The target is a protein from Mucorineae fungi that contains a cell morphogenesis protein N-terminal domain. Its site is mostly helical, with a hydrophobic patch bordered by charged side chains.

Target sequence: MNFNNEHMNNQNIVTKNSTSSLAEHNSTSISSADYSLNVIFSQFENAADTKMSLILNLGVDSDIDLRKLLGRGVDESFDKVIYSLSSLAATQQSAVIDAVMRWRKAKVEPLDPSVIKRVRTFSDSAPLSRTRQIHSVLKERQSLASVFILCRALIEIIKKLVPGSLPDDLGENLEEIVFNQLKKADPEAIKRSKNRTASMDLFAELIGELFILLML

The starting binder is a nanobody: QVQLVESGGGLVQPGGSLRLSCAASGISIRYYEVGWYRQAPGKQRELVARSISEDDTTYADSVKGRFTISRDNDKSTVYLQMNSLKPEDTAVYYCNIKDFFSDPSDEDGSWGQGTQVTVSS

Predicted complex (target, then binder):
């Protein structure tokens, strides 16, 4: 049951020919908590990546609505994956937050070369302005959808944190980061975009959850 | 807004070492991605080292094994230890801090003014 090798590999403490059987009594080097985080985060990552792929592949001229694609209650299996990830927050709060941060940073890397090739192939027969528009739409989807998913995960994680036991710098960092998103928002861009409005609503919900946590 | 001040650059002979520092004022850096980038004359700015968290670091292939990024969360300071320096490492080195909502192209991100590193006999 204890931790350290791969998965479980409590069973793969290789017991050499009659070397010490005390190895069977030792804790594995991978803790049960680390194994649970790895499995549950992998499920989140797979589900979130599937959502990202779906959204990036929707028709470029489609009027996508991230609330209808990624919102709470839209996809029960996705909701359960987020809830499962958040259930680790009380005991592994920094690790869970770091994991979703890494996921989001990976989603905003440069667009896949195959996507770029698709845009360039289309541009052989289309005006440069249309090619530029397609690239801009895909970059915006990548950015806004990954923020939406990150916010959904963070909201549930914060709800599971224990008041009063939170390290001071965790709450202050999160509060500052979310406030900065609200402070730098362009009101005109928000008015023109339901998906940017959805992001602002999620940031407001995050601030509300942080306020509850930090004031208690 | 976060302010970043780099220091520790200078002129050094090939094979030498330098340690760059980046002091971030006004925040704890624990839940930020921190990184070092460099720009040589006539070239695009490139990633040198990135730390997403204390345990998750990434290096450009050209600096692996020679450079080490680290951080001191209590002092809100990011470091780049540069060993075995080569003339090809000559560049202006920039510190960068990004929250996990930032995009790679965010021009509003927190960047320092840069510190010059020159590796020359």
């Amino acid at each position: 049951m204890n931790f350290n090798n791969e998965h479980m590999n409590n069973q793969n403490i290789v017991t050499k020919n009659s070397t010490s059987s005390l190895a069977e009594h030792n804790s594995t080097s991978i803790s049960s908590a680390d194994y649970s985080l790895n499995v549950i985060f992998s499920q989140f990552e797979n589900a979130a990546d599937t959502k990202m792929s779906l959204i990036l592949n929707l028709g470029v001229d489609s009027d996508i609505d991230l609330r209808k694609l990624l919102g709470r209650g839209v996809d029960e299996s996705f909701d359960k994956v987020i809830y499962s990830l958040s259930s680790l927050a009380a005991t592994q709060q920094s690790a869970v937050i770091d994991a979703v941060m890494r996921w989001r940073k990976a989603k905003v890397e440069p667009l896949d070369p195959s996507v770029i090739k698709r845009v360039r192939t289309f541009s052989d027969s289309a005006p440069l302005s249309r090619t530029r528009q397609i690239h801009s739409v895909l970059k915006e989807r990548q950015s806004l959808a990954s923020v939406f998913i990150l916010c959904r995960a963070l909201i549930e994680i914060i709800k599971k944190l224990v008041p009063g036991s939170l390290p001071d710098d965790l709450g202050e960092n999160l509060e500052e980061i979310v406030f900065n998103q609200l402070k730098k928002a362009d009101p005109e861009a928000i008015k023109r975009s339901k998906n940017r409005t959805a992001s602002m609503d999620l940031f407001a919900e995050l601030i509300g959850e942080l306020f509850i946590l930090l004031m208690l | 807004q976060v302010q970043l001040v780099e220091s520790g650059g200078g002129l050094v002979q090939p094979g030498g070492s330098l340690r760059l520092s980046c002091a971030a004022s006004g925040i704890s850096i624990r839940y930020y991605e921190v990184g070092w980038y460099r720009q040589a004359p006539g070239k695009q700015r490139e990633l040198v080292a990135r730390s997403i968290s204390e345990d998750d670091t990434t290096y450009a292939d050209s600096v692996k094994g020679r450079f080490t990024i680290s951080r001191d969360n209590d002092k809100s300071t990011v470091y780049l230890q540069m060993n075995s320096l080569k003339p090809e490492d000559t560049a202006v080195y920039y510190c960068n801090i990004k929250d996990f909502f930032s995009d790679p192209s965010d021009e509003d991100g927190s960047w320092g003014q840069g510190t010059q590193v020159t590796v020359s006999s």

Residues are numbered sequentially along each chain, not by an antibody scheme. All structures and outcomes here are computed predictions, plausible but untested by experiment. Each design modifies the parent sequence, meaning the best one so far.

Is the Thr58Asn design expected to bind worse than the starting sequence?

Prediction: No, it binds better, and becomes the parent sequence. Neither residue at this CDR2 position keeps hold of the target, so local contacts do not explain the gain. Elsewhere, binder Tyr31 switches its hydrogen bond from target Ser94 to Asp98, and binder Phe101 trades target Cys151 for Met101.

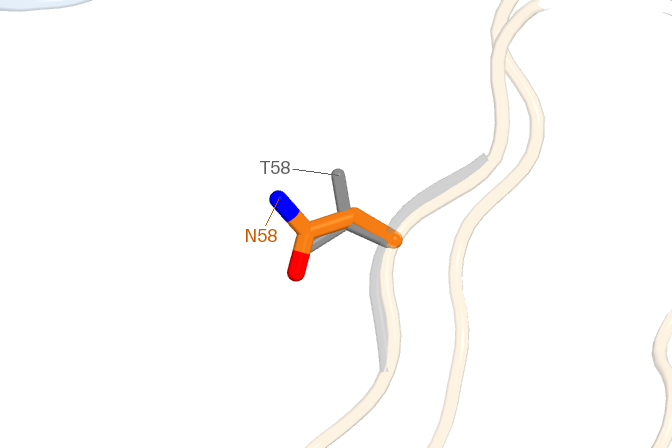
Thr58Asn is shown with the old side chain gray and the new one orange; target residues, otherwise blue, are too distant to appear. Here and below, any dashes link polar atoms that lie close in one sampled model; some don't hold up in repeat predictions, and the text doesn't count them.

Should Tyr31Pro with Tyr32His be considered a predicted gain in binding?

Prediction: No, it loses heavily and is discarded. In the parent's CDR1, Tyr31 lies against target Ile97, Met101 and Leu174 and hydrogen-bonds to Asp98, while binder Tyr32 meets target Ile177. The new design cannot be placed reliably. Losing these broad rings, and constraining the backbone with proline, plausibly undoes the fit.

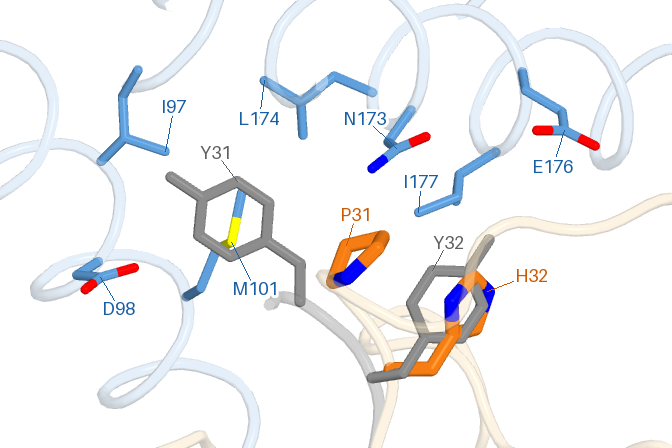
Tyr31Pro and Tyr32His appear with target Ile97, Asp98, Met101, Leu174 and Ile177.

If we make Phe100Leu and Asp108Ser, do we lose modelled affinity?

Prediction: Yes, affinity falls, and the parent sequence stays. In CDR3, Leu100 still touches target Met101 and Lys105, but Ser108 gives up the aspartate's contact with target Lys184. The binder shifts, breaking salt bridges from its Glu33 and Asp103 to target Lys105 and Arg104, respectively. Either replacement could be responsible.

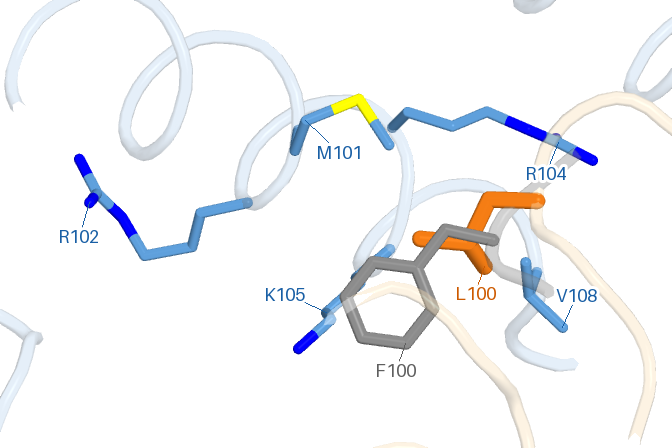
Phe100Leu appears with target Met101, Arg104 and Lys105.

In which direction are Ser53Arg and Ser102Gly expected to shift affinity?

Prediction: Neither; affinity is likely unchanged, and the pair is not kept. Arg53 in CDR2 forms a salt bridge with target Asp98 but approaches the positive target Arg102, so attraction and repulsion may cancel. Gly102 in CDR3 preserves serine's hydrogen bond to target Arg104, which needs only the backbone.

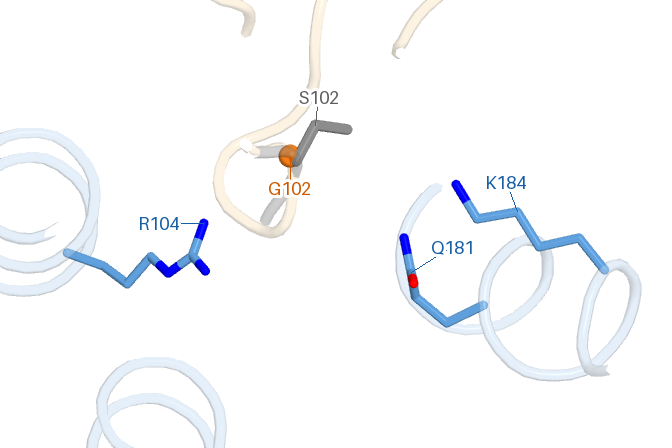
Ser102Gly appears with target Arg104, Gln181 and Lys184.

True or false: Glu33Ile with Ser53Arg changes computed binding very little?

Prediction: False; binding deteriorates sharply, and the parent sequence stands. Isoleucine cannot maintain the salt bridge from CDR1's Glu33 to target Lys105. Binder Arg53 again sits near target Arg102, now without a compensating bridge to Asp98. Poorer charge matching is a likely cause.

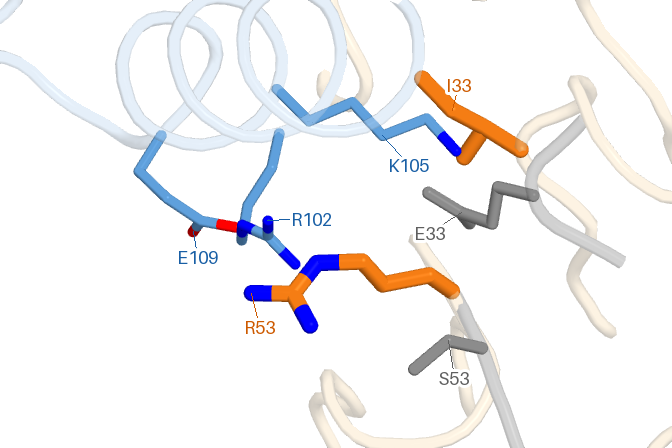
Glu33Ile and Ser53Arg appear with target Arg102, Lys105 and Glu109.

Is the design with Ile52Gln and Ser53Trp expected to bind worse than the parent sequence?

Prediction: No, it is better, and both CDR2 replacements carry forward. Where Ser53 only grazes target Arg102, tryptophan rests against it and Met101 and hydrogen-bonds to Asp98. A large, uncharged ring with a hydrogen-bond donor seems suited to this mixed surface. Binder Gln52 has less contact with target Lys105 than isoleucine does, while binder Arg30 moves its salt bridge from target Asp98 to Asp169.

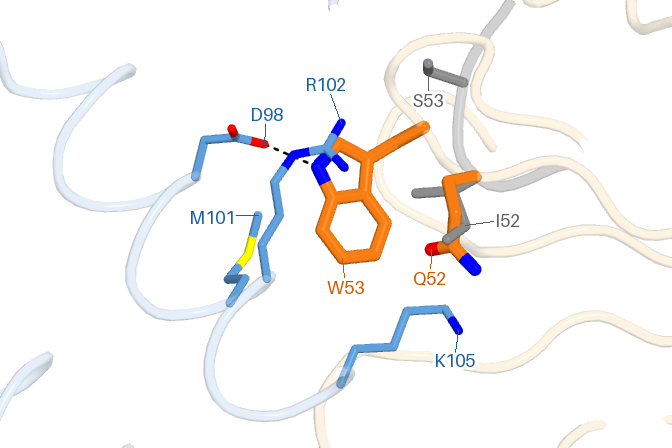
Ile52Gln and Ser53Trp appear with target Asp98, Met101, Arg102 and Lys105.

Should Gln52Ile with Pro104Asp count as a gain in modelled binding?

Prediction: No, it loses binding and is set aside. Binder Ile52 lacks glutamine's light touch on target Lys105. In CDR3, Pro104 leans on target Val108 and Glu109, whereas aspartate retains only Val108. An acid may be unwelcome near that glutamate, though the two replacements are not separated here.

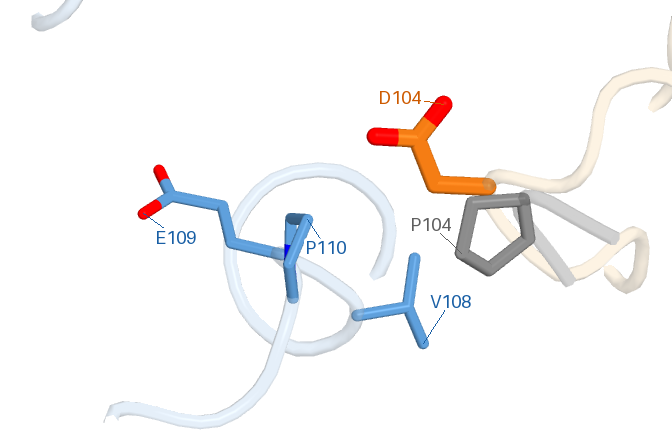
Pro104Asp appears with target Val108, Glu109 and Pro110.

If we make Trp53Ser and Pro104Asp, do we lose predicted affinity?

Prediction: Yes, affinity falls steeply, and neither is adopted. Binder Ser53 keeps none of tryptophan's contacts with target Asp98, Met101 and Arg102. Binder Asp104 still meets target Val108 but puts negative charge beside Glu109. Lost packing and added repulsion probably compound each other.

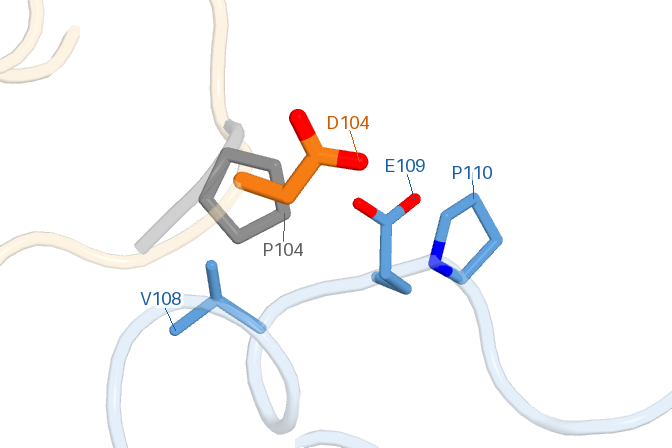
Target Val108, Glu109 and Pro110 are drawn beside Pro104Asp.

Which way are Asp99Leu and Phe100Met expected to move affinity?

Prediction: Far downward, so the parent sequence remains. In its CDR3, Asp99 touches target Ile177, and Phe100 now nestles among target Met101, Leu150, Leu174 and Ile177. The new design has no dependable placement to interpret, but hydrophobic character alone appears insufficient here.

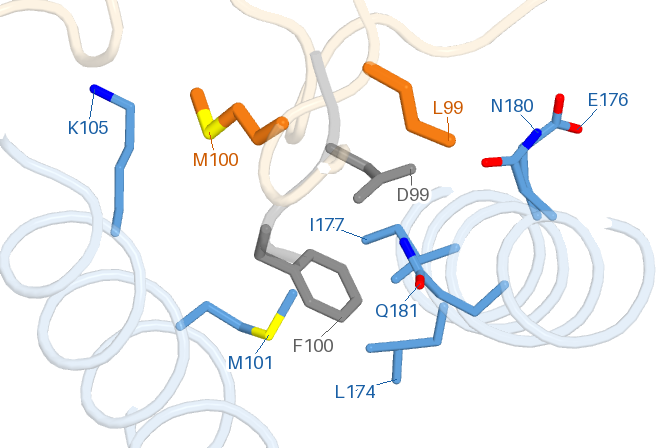
Asp99Leu and Phe100Met appear with target Met101, Leu174, Ile177 and Gln181.

True or false: Gln52Ile alone makes little difference to modelled binding?

Prediction: False; binding weakens, and glutamine stays. Its glancing contact with target Lys105 disappears, as does the hydrogen bond from binder Trp53 to target Asp98. In this background, position 52 may matter through how it seats its neighbour.

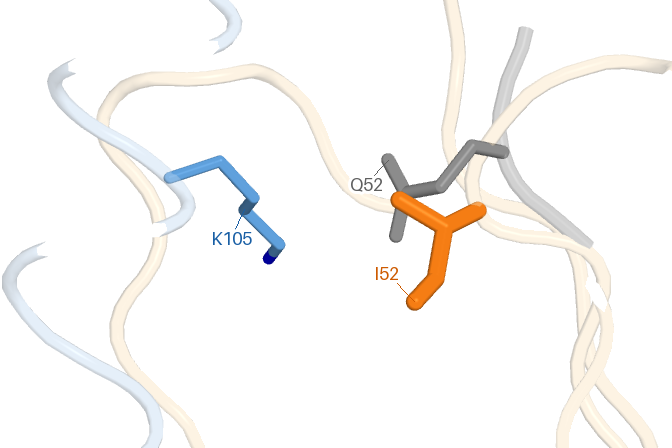
Gln52Ile appears with target Lys105.

Is the design with Val34Ala and Trp53Ser predicted to bind worse than the parent sequence?

Prediction: Yes, worse, and it is dropped. Binder Ser53 hydrogen-bonds to target Arg102, but that apparently cannot replace tryptophan's packing and its bond to target Asp98. Position 34 in CDR1 has no lasting target contact with either side chain, so any effect there is presumably indirect.

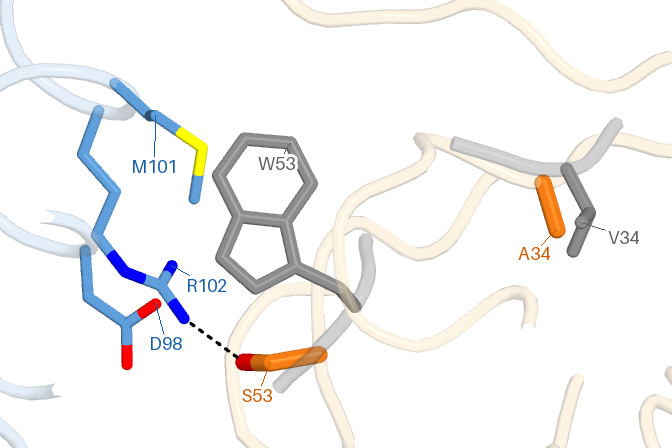
Val34Ala and Trp53Ser appear with target Asp98, Met101 and Arg102.

Should we expect Val34Ala with Pro104Asp to gain binding?

Prediction: No, it loses binding, leaving the parent sequence unchanged. Binder Ala34 stays off the interface, and Asp104 forfeits proline's contact with target Glu109. A new salt bridge from binder Asp56 to target Arg102 does not rescue the design. Proline's rigidity may help shape CDR3, although the alanine could also contribute to the loss.

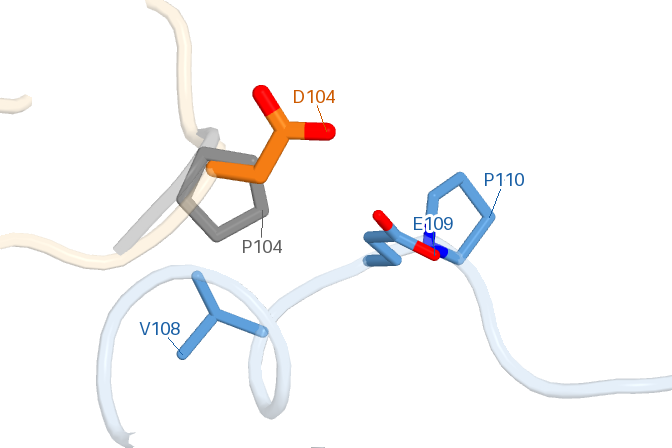
Pro104Asp is drawn alongside target Val108, Glu109 and Pro110.

If we make Ser28Gln, do we lose computed affinity?

Prediction: No, affinity is about the same, and the parent sequence is retained. Both residues at this CDR1 position hydrogen-bond to target Asn173 through the backbone, which may explain the tolerance. Serine's contact with target Asp169 goes, while binder Tyr32 gains a hydrogen bond to target Glu176.

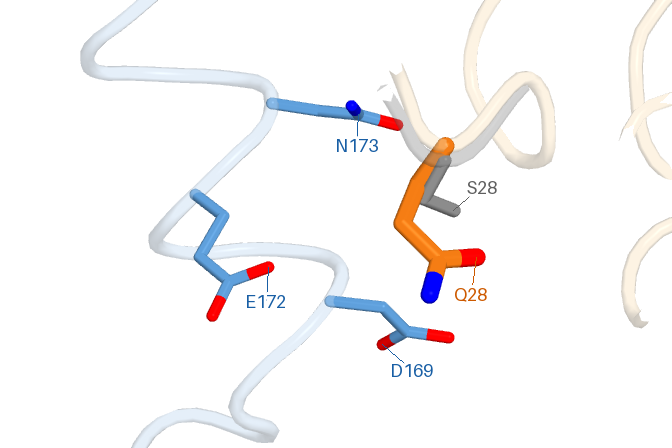
Ser28Gln appears with target Asp169, Glu172 and Asn173.

In which direction does Asp99Trp shift predicted affinity?

Prediction: Sharply downward, and the parent sequence keeps its aspartate. That small CDR3 side chain sits against target Ile177, and with tryptophan in its place no trustworthy arrangement of the complex emerges. The design carrying leucine here fares similarly, which suggests that the position needs something small or polar, perhaps to preserve the shape of the loop.

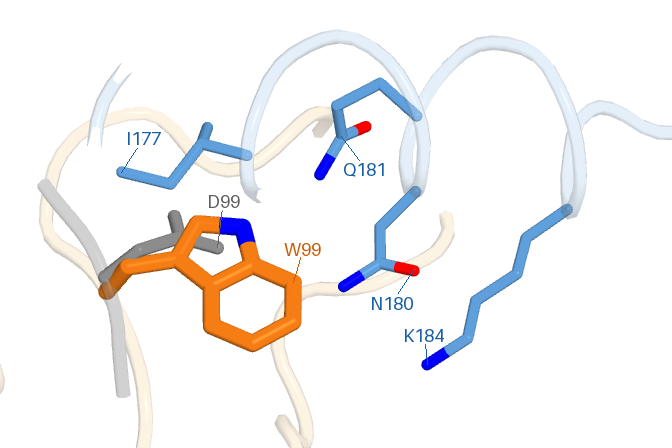
Asp99Trp appears with target Ile177, Asn180, Gln181 and Lys184.

True or false: Ile29Leu with Gln52Ile changes modelled binding very little?

Prediction: False; binding improves, and both are kept. Leu29 in CDR1 only brushes target Asn173, as isoleucine does, but the binder settles differently. Its Ile52 now presses against target Lys105. Binder Arg30 and Tyr31 exchange contacts with target Asp169 for bonds to Asp98, and the tyrosine regains target Ile97. Since Gln52Ile alone is unfavorable, Leu29 appears to make the difference, perhaps by repositioning CDR1.

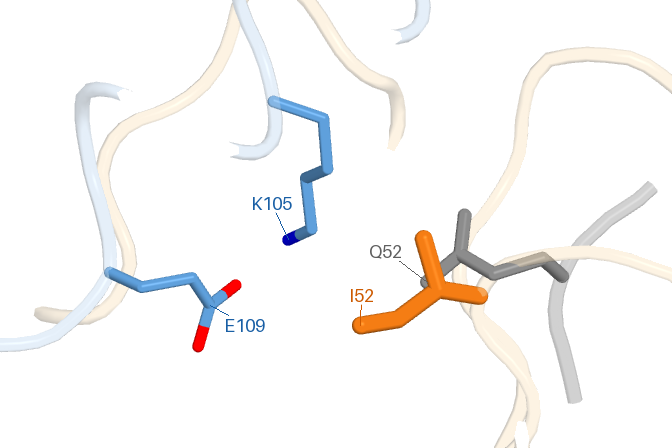
Gln52Ile appears with target Lys105 and Glu109.

This last design is the best overall and is predicted to bind far better than the starting nanobody. It carries Ile29Leu, Ser53Trp and Thr58Asn, with position 52 back at its original isoleucine, and its interface is modelled with confidence.

Final sequence: QVQLVESGGGLVQPGGSLRLSCAASGISLRYYEVGWYRQAPGKQRELVARSIWEDDTNYADSVKGRFTISRDNDKSTVYLQMNSLKPEDTAVYYCNIKDFFSDPSDEDGSWGQGTQVTVSS

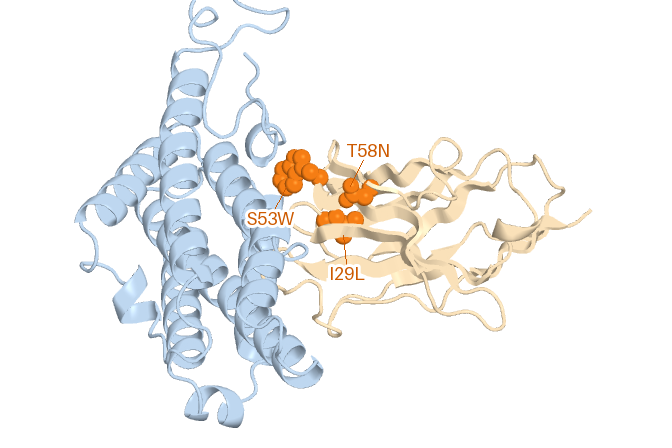
The final complex is shown with the target pale blue, the binder pale orange and the side chains that differ from the start as orange spheres.

Against this target, the predictions favor aromatic side chains over the hydrophobic patch. Binder Phe101 reaches among target Val147, Leu150, Leu154, Ile177 and Phe203, with binder Phe100 beside it on target Met101. Binder Tyr31 covers target Ile97, Met101 and Leu174 while hydrogen-bonding to Asp98, and binder Tyr32 rests on target Ile177. At binder position 53, the best designs have tryptophan, which in the final complex lies against target Asp98 and Arg102.

Around that patch, the predictions favor complementary charges. Binder Arg30 and Arg50 pair with target Asp98 and Glu109, while binder Glu33, Asp55 and Asp103 pair with target Lys105, Arg102 and Arg104, respectively. They also favor keeping the binder's small, polar Asp99 near target Gln181 and its Pro104 against target Val108. Binder positions 28 and 102, which can bond through the backbone, appear more tolerant, and isoleucine at 52 is preferred to glutamine only when Leu29 accompanies it.

The changes to avoid are a large hydrophobic residue at binder position 99 and, on the evidence of paired replacements, an acid at 104 or the loss of the CDR1 tyrosines, Glu33, Trp53 or Phe100. Positions with little or no target contact, such as the binder's 29 and 58, still deserve attention, since modest replacements there can raise predicted affinity.